# Side-chain replacements in a minibinder against an alphaproteobacterial globin

The target is a globin from Alphaproteobacteria.

Target sequence: MTGELPVDPYEQSNANAGAAPYDSAKLVADFGGREGIARIAARTVDLSEADPRIADIFAAHDMVRLKRTLGEQFCFLLGAGCDYTGRDMRSAHAEMGVTKADLNALVENLQRAMGEAGVPFSSQYRLLAKLAPMSRDVVVR

Starting binder sequence: DDDDDWALAFFKRFARRMLKEFKEYLKKNTSPDNSELVKEFLEALRALLDALEDFDDSDDDLDDEDYKKLKKMLDKAVEILDKIKEKN

All structures and effects on binding described here come from computation, not from experiment.

## F11Y

F11, on the binder's first helix, has no consistent contact with the target. F11Y is expected to leave binding as is. The tyrosine rests against target A129 and hydrogen bonds to its backbone, but that bond may only repay the cost of taking the hydroxyl out of water. The parent sequence, meaning the best design so far, keeps F11.

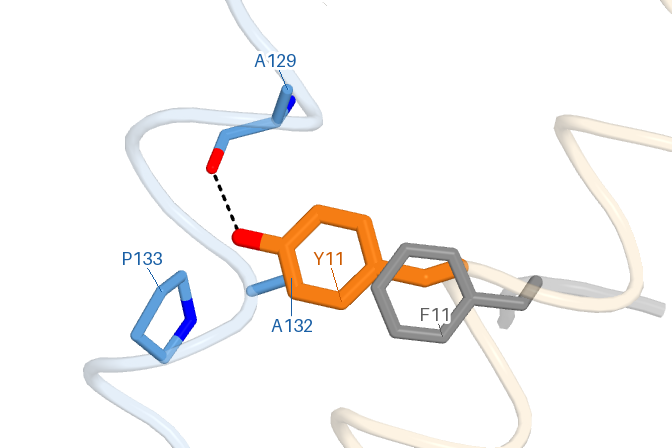
F11Y beside target A129, A132 and P133, with the old side chain gray, the new one orange and target residues blue. The close-ups each come from a single predicted structure, whose polar contacts are dashed; the text goes by what most predictions agree on, which may be fewer bonds.

## E21F

Binder E21, further along helix 1, lies against target F121. If E21F is introduced, the predicted verdict for binding is impairment. The model finds no reliable placement for this design, so there are no new contacts to read. A rigid ring may fit poorly here, even with another aromatic nearby. E21 stays.

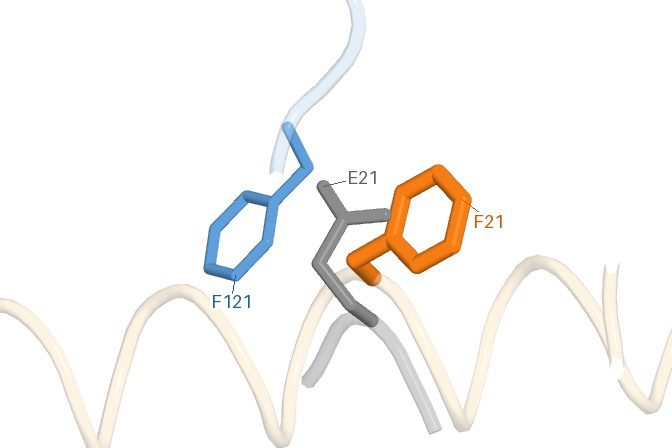
E21F with target F121.

## E21K

E21K reverses the charge of the same neighbor of target F121. This replacement is expected to leave affinity for the target intact. Lysine still leans on the ring, and binder D75 now also rests against target Y125. The contact at 21 probably uses the side chain's methylene groups more than its charge. The parent sequence is unchanged.

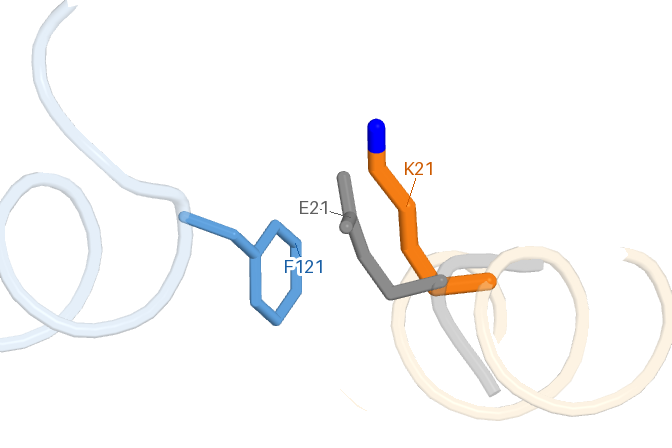
E21K with target F121.

## D63A

D63, in the binder loop before helix 3, only grazes target R136. What D63A does, basically, is leave predicted binding as it was. Alanine is just as marginal a neighbor, which suggests that the carboxylate is not placed to pair usefully with the arginine. D63 is retained.

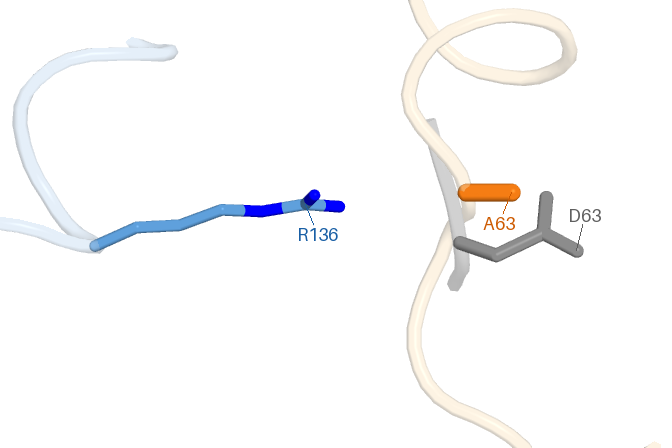
D63A with target R136.

## R17Q+L62P+K83A

Binder R17 in helix 1 lies on target F121, the backbone of loop residue L62 hydrogen bonds to target R136, and K83 in helix 3 has no regular target partner. Introduced together, R17Q+L62P+K83A is a neutral change for modelled binding.

Q17 keeps F121 and hydrogen bonds to target Q111, while P62 and A83 make no lasting contact. Elsewhere, binder R13 gains a salt bridge to target E108, and binder D82 loses one to target R126. Gains and losses may cancel. None of the three is adopted here.

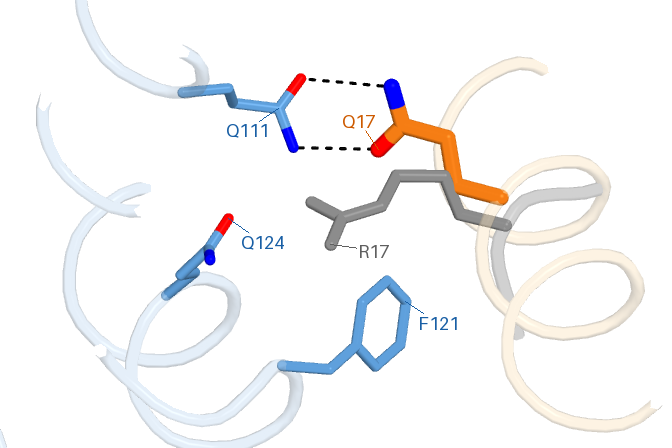
R17Q with target Q111, F121 and Q124.

## V78T

Binder V78 in helix 3 sits against target S122 and Y125. Benchmarked against the parent sequence, V78T ranks about equally for predicted binding. Threonine touches target F121 and S122, binder Y67 gains a hydrogen bond to the backbone of target A129, and binder D82 loses its bridge to R126. Threonine's similar size and branching probably let it stand in for valine. V78 stays.

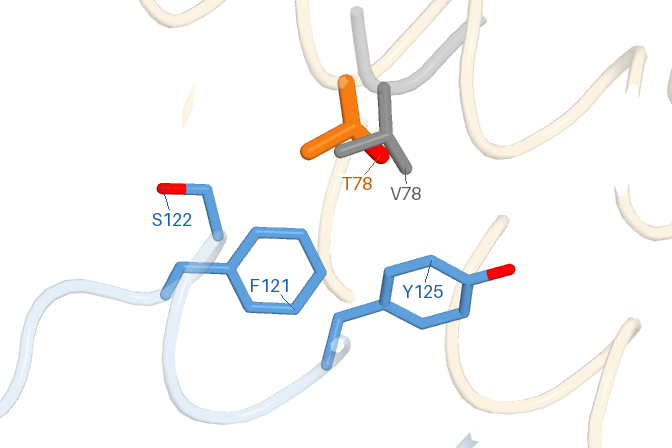
V78T with target F121, S122 and Y125.

## E21M

E21M removes the charge from the binder residue resting on target F121. It is expected to leave binding essentially as is. Methionine keeps that contact, and binder Y67 again bonds to the backbone of target A129. A long, flexible chain seems sufficient whether acidic, basic or neutral, and the parent sequence keeps glutamate.

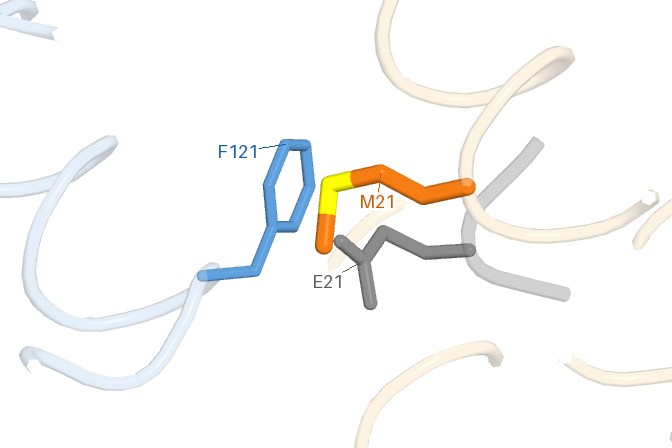
E21M with target F121.

## A7E

A7, early in binder helix 1, makes no persistent target contact. If A7E is introduced, the computed verdict for binding is improvement. Glutamate lies along target R136 and forms a salt bridge with it. Binder Y67 also bonds to the backbone of target A129, and binder D75 settles against target Y125. Both of those contacts have appeared in neutral designs, so the new charge pair is the likelier cause. A7E enters the parent sequence.

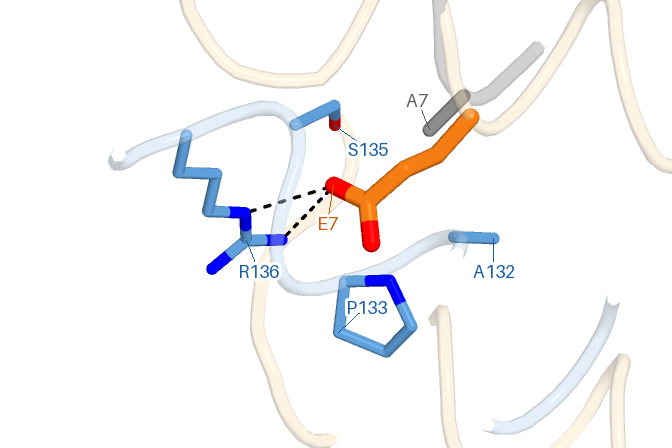
A7E with target A132, P133, S135 and R136.

## E86R

E86, near the end of binder helix 3, has no stable partner on the target. E86R is expected to leave affinity intact. Arginine finds no partner either, probably because the position is too peripheral. Binder F14 picks up target L128 and binder D82 loses its bridge to R126, with little net effect. The replacement is not kept.

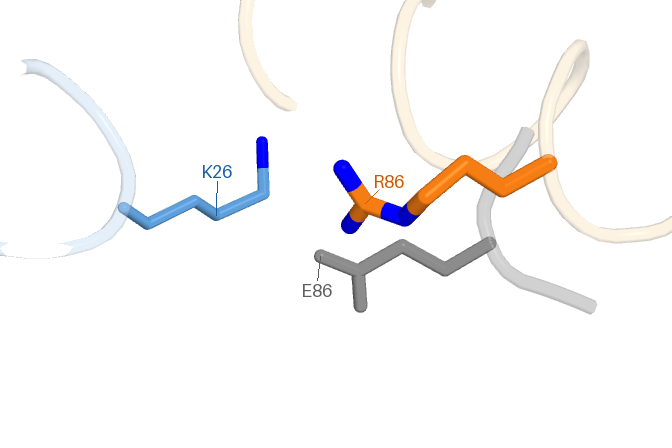
E86R with target K26.

## E7I+L62R+L81Q

In the parent sequence, E7 pairs with target R136, loop residue L62 just brushes that arginine, and L81 in helix 3 touches target F121. What E7I+L62R+L81Q does is reduce predicted binding.

I7 contacts target A132, P133 and R136 but cannot form a salt bridge. R62 remains marginal, Q81 gives up F121, and binder Y67 loses target A129 and P133. Losing the charge pair is a plausible cause, but so are the added positive charge near R136 and the polar residue at 81. All three are dropped.

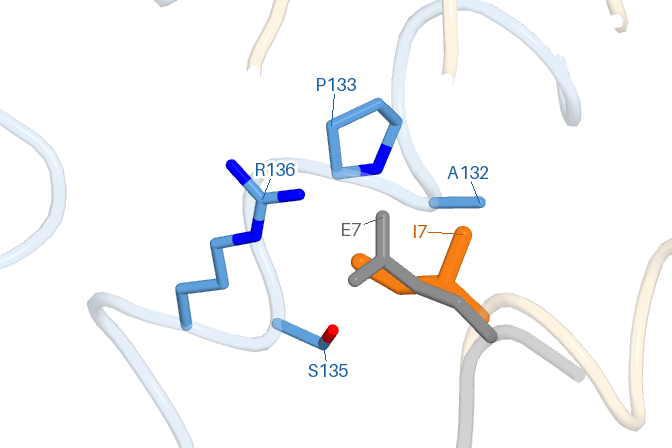
E7I with target A132, P133, S135 and R136.

## R17I+E21W+K71F

Binder R17 and E21 both touch target F121, with R17 also hydrogen bonding to target Q124, while K71 in helix 3 skims target Y125 and A129. Introduced into this binder, R17I+E21W+K71F is a predicted setback for binding.

I17 keeps F121 without the hydrogen bond, W21 has no settled contact, and F71 lies against Y125 and A129. Binder R13 and F14 gain contacts, whereas Y67 and D82 lose polar ones. Tryptophan may repeat the difficulty of phenylalanine at 21, though this design cannot isolate it. The parent sequence stands.

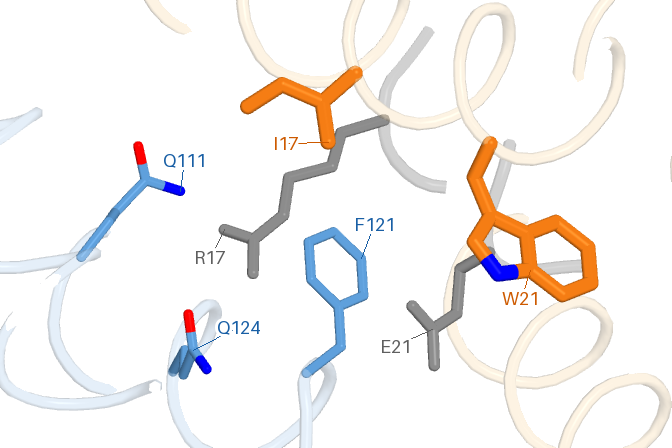
R17I+E21W with target Q111, F121 and Q124.

## E21D

E21D shortens the binder side chain beside target F121 by one methylene. Compared with the parent sequence, this design ranks lower for computed binding. Aspartate still touches F121, binder F14 gains target L128, and binder D75 no longer rests against target Y125. These shifts do not clearly explain the result. Since lysine and methionine are tolerated, the shorter chain may hold its charge too close to the ring. E21 stays.

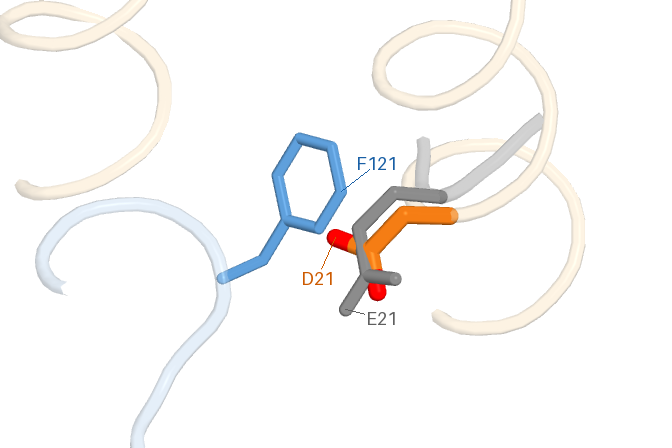
E21D with target F121.

## D4Y

D4, in the binder's N-terminal loop, has no dependable target contact in the current parent sequence. D4Y is expected to improve binding. Y4 lies against target K100, makes a backbone hydrogen bond to it, and also hydrogen bonds to target N104. Binder Y67 lets go of target A129 and P133.

Tyrosine offers a flat face for lysine's aliphatic stem as well as a polar tip, so it probably extends the patch that binder W6 already occupies. D4Y is carried forward.

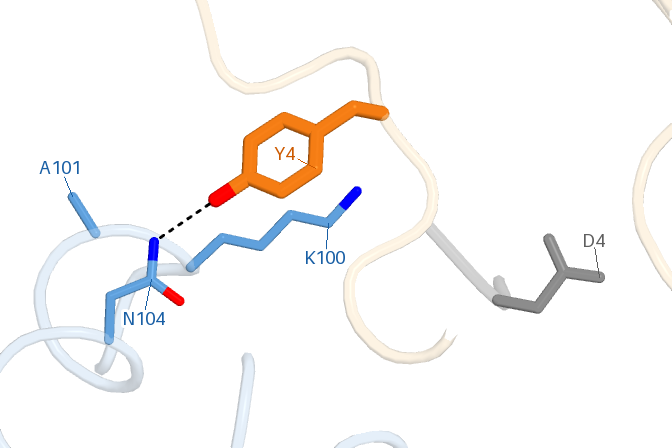
D4Y with target K100, A101 and N104, the old binder superimposed on the new pose.

## F14M

Binder F14 in helix 1 sits among target F121, Y125 and L128. If F14M is introduced, the modelled verdict for binding is improvement. Methionine keeps Y125 and L128 but leaves F121, as does binder L81. Meanwhile binder F10 gains target Y125 and A129, and binder E7 lies along target R136. A slimmer, flexible side chain may let the helix seat better, so that its neighbors benefit. F14M joins the parent sequence.

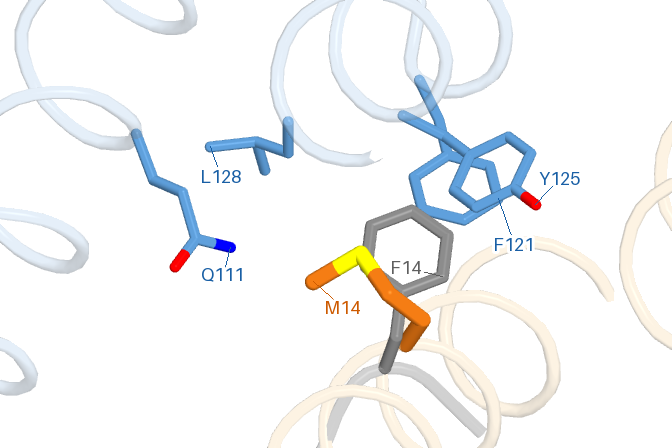
F14M with target Q111, F121, Y125 and L128.

## F11Y+R17Q+N34Q

Binder F11 and loop residue N34 lack regular target contacts, while R17 touches target F121 and hydrogen bonds to Q124. F11Y+R17Q+N34Q in the binder is expected to raise affinity for the target.

Q17 keeps F121 and moves its hydrogen bond to target Q111, Y11 only grazes target Y125, and Q34 remains unengaged. Binder E7, F10 and Y67 each give up some contact. The Q111 bond is a tempting explanation, but F11Y alone and R17Q in another combination are neutral in the starting sequence, so no single replacement can take the credit. All three are carried forward.

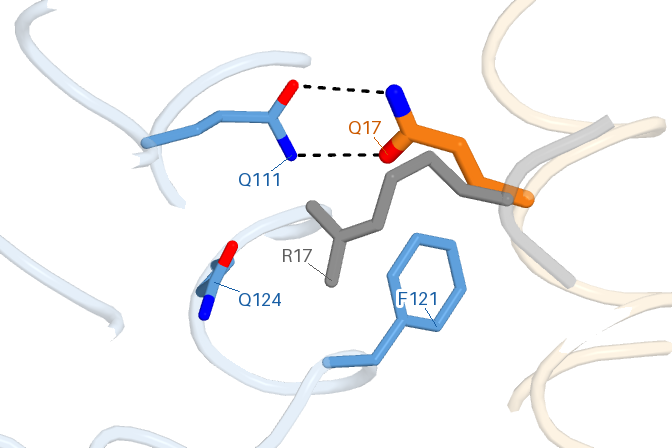
R17Q with target Q111, F121 and Q124.

## V78Y

Binder V78 still rests against target S122 and Y125. What V78Y does, basically, is reduce expected binding. Tyrosine touches the same residues, but binder M18 loses target F121. With threonine tolerated here, size is the likely problem: the ring may crowd the interface without finding a new partner. V78 stays.

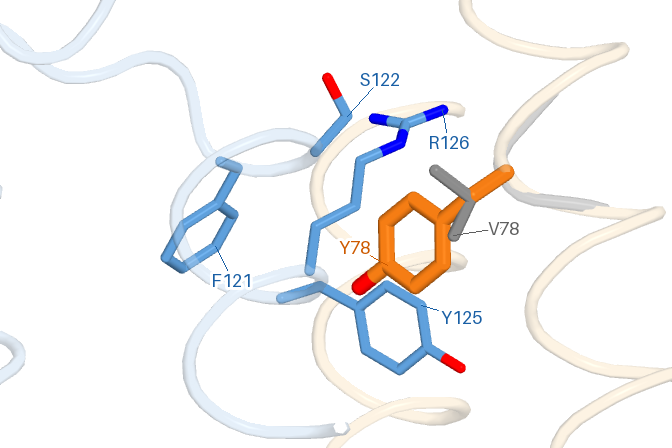
V78Y with target F121, S122, Y125 and R126.

## D3P+A9E+L74M

Binder D3 in the N-terminal loop brushes target K100, A9 in helix 1 has no consistent contact, and L74 in helix 3 lies against target Y125. Introduced together, D3P+A9E+L74M is a neutral change for predicted binding.

P3 skims target S135, E9 finds no partner, and M74 reaches both F121 and Y125. Binder Y4 trades target K100 and N104 for R136, while binder E7 and F10 gain target A132 and Y125, respectively. This looks like an exchange of similarly useful contacts, and the parent sequence is kept.

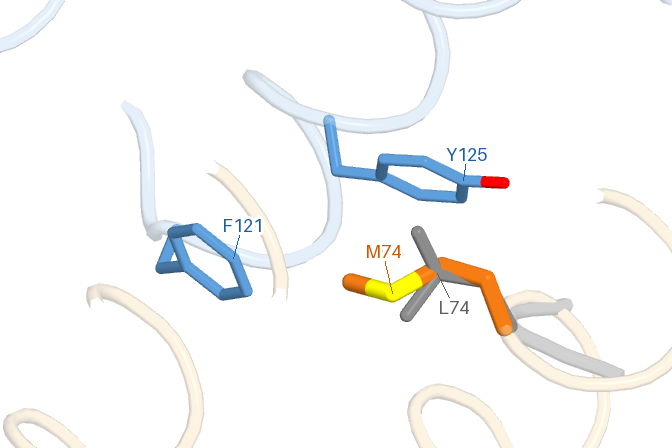
L74M with target F121 and Y125.

## D4Y+A7E+F11Y+F14M+R17Q+N34Q

The best design carries these six replacements. It ranks far above the start for predicted binding, and its interface is modelled with confidence.

Final binder sequence: DDDYDWELAFYKRMARQMLKEFKEYLKKNTSPDQSELVKEFLEALRALLDALEDFDDSDDDLDDEDYKKLKKMLDKAVEILDKIKEKN

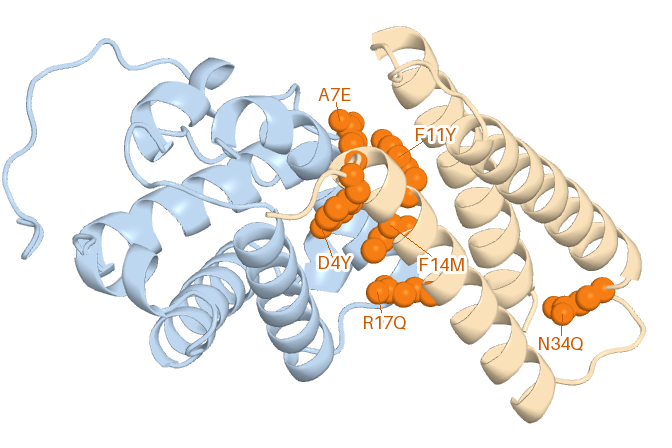
The whole final complex, with the target pale blue, the binder pale orange and the side chains that differ from the start as orange spheres.

The predictions favor a binder that lays a nonpolar stripe of helix 1 across the target's helices. Binder W6 covers target K100, L103, V107, A132 and S135 and hydrogen bonds to N104, while binder F10 covers L128, A129 and A132, and binder M18 meets F121. These roles rest on modelled contacts alone, since none of the three is varied. Around them, the single replacements favor tyrosine at 4 for target K100 and N104, glutamate at 7 for target R136, and methionine over phenylalanine at 14. Glutamine at 17 reaches target Q111, though its benefit is seen only in combination.

On binder helix 3, the favored design places L74, D75 and V78 against target Y125, and D82 against target S122 and R126. The predictions prefer a small side chain at 78 and a long, flexible one at 21, whatever its charge. They disfavor aromatic bulk at either position, aspartate at 21 and, less certainly, giving up the salt bridge at 7 or the leucine at 81.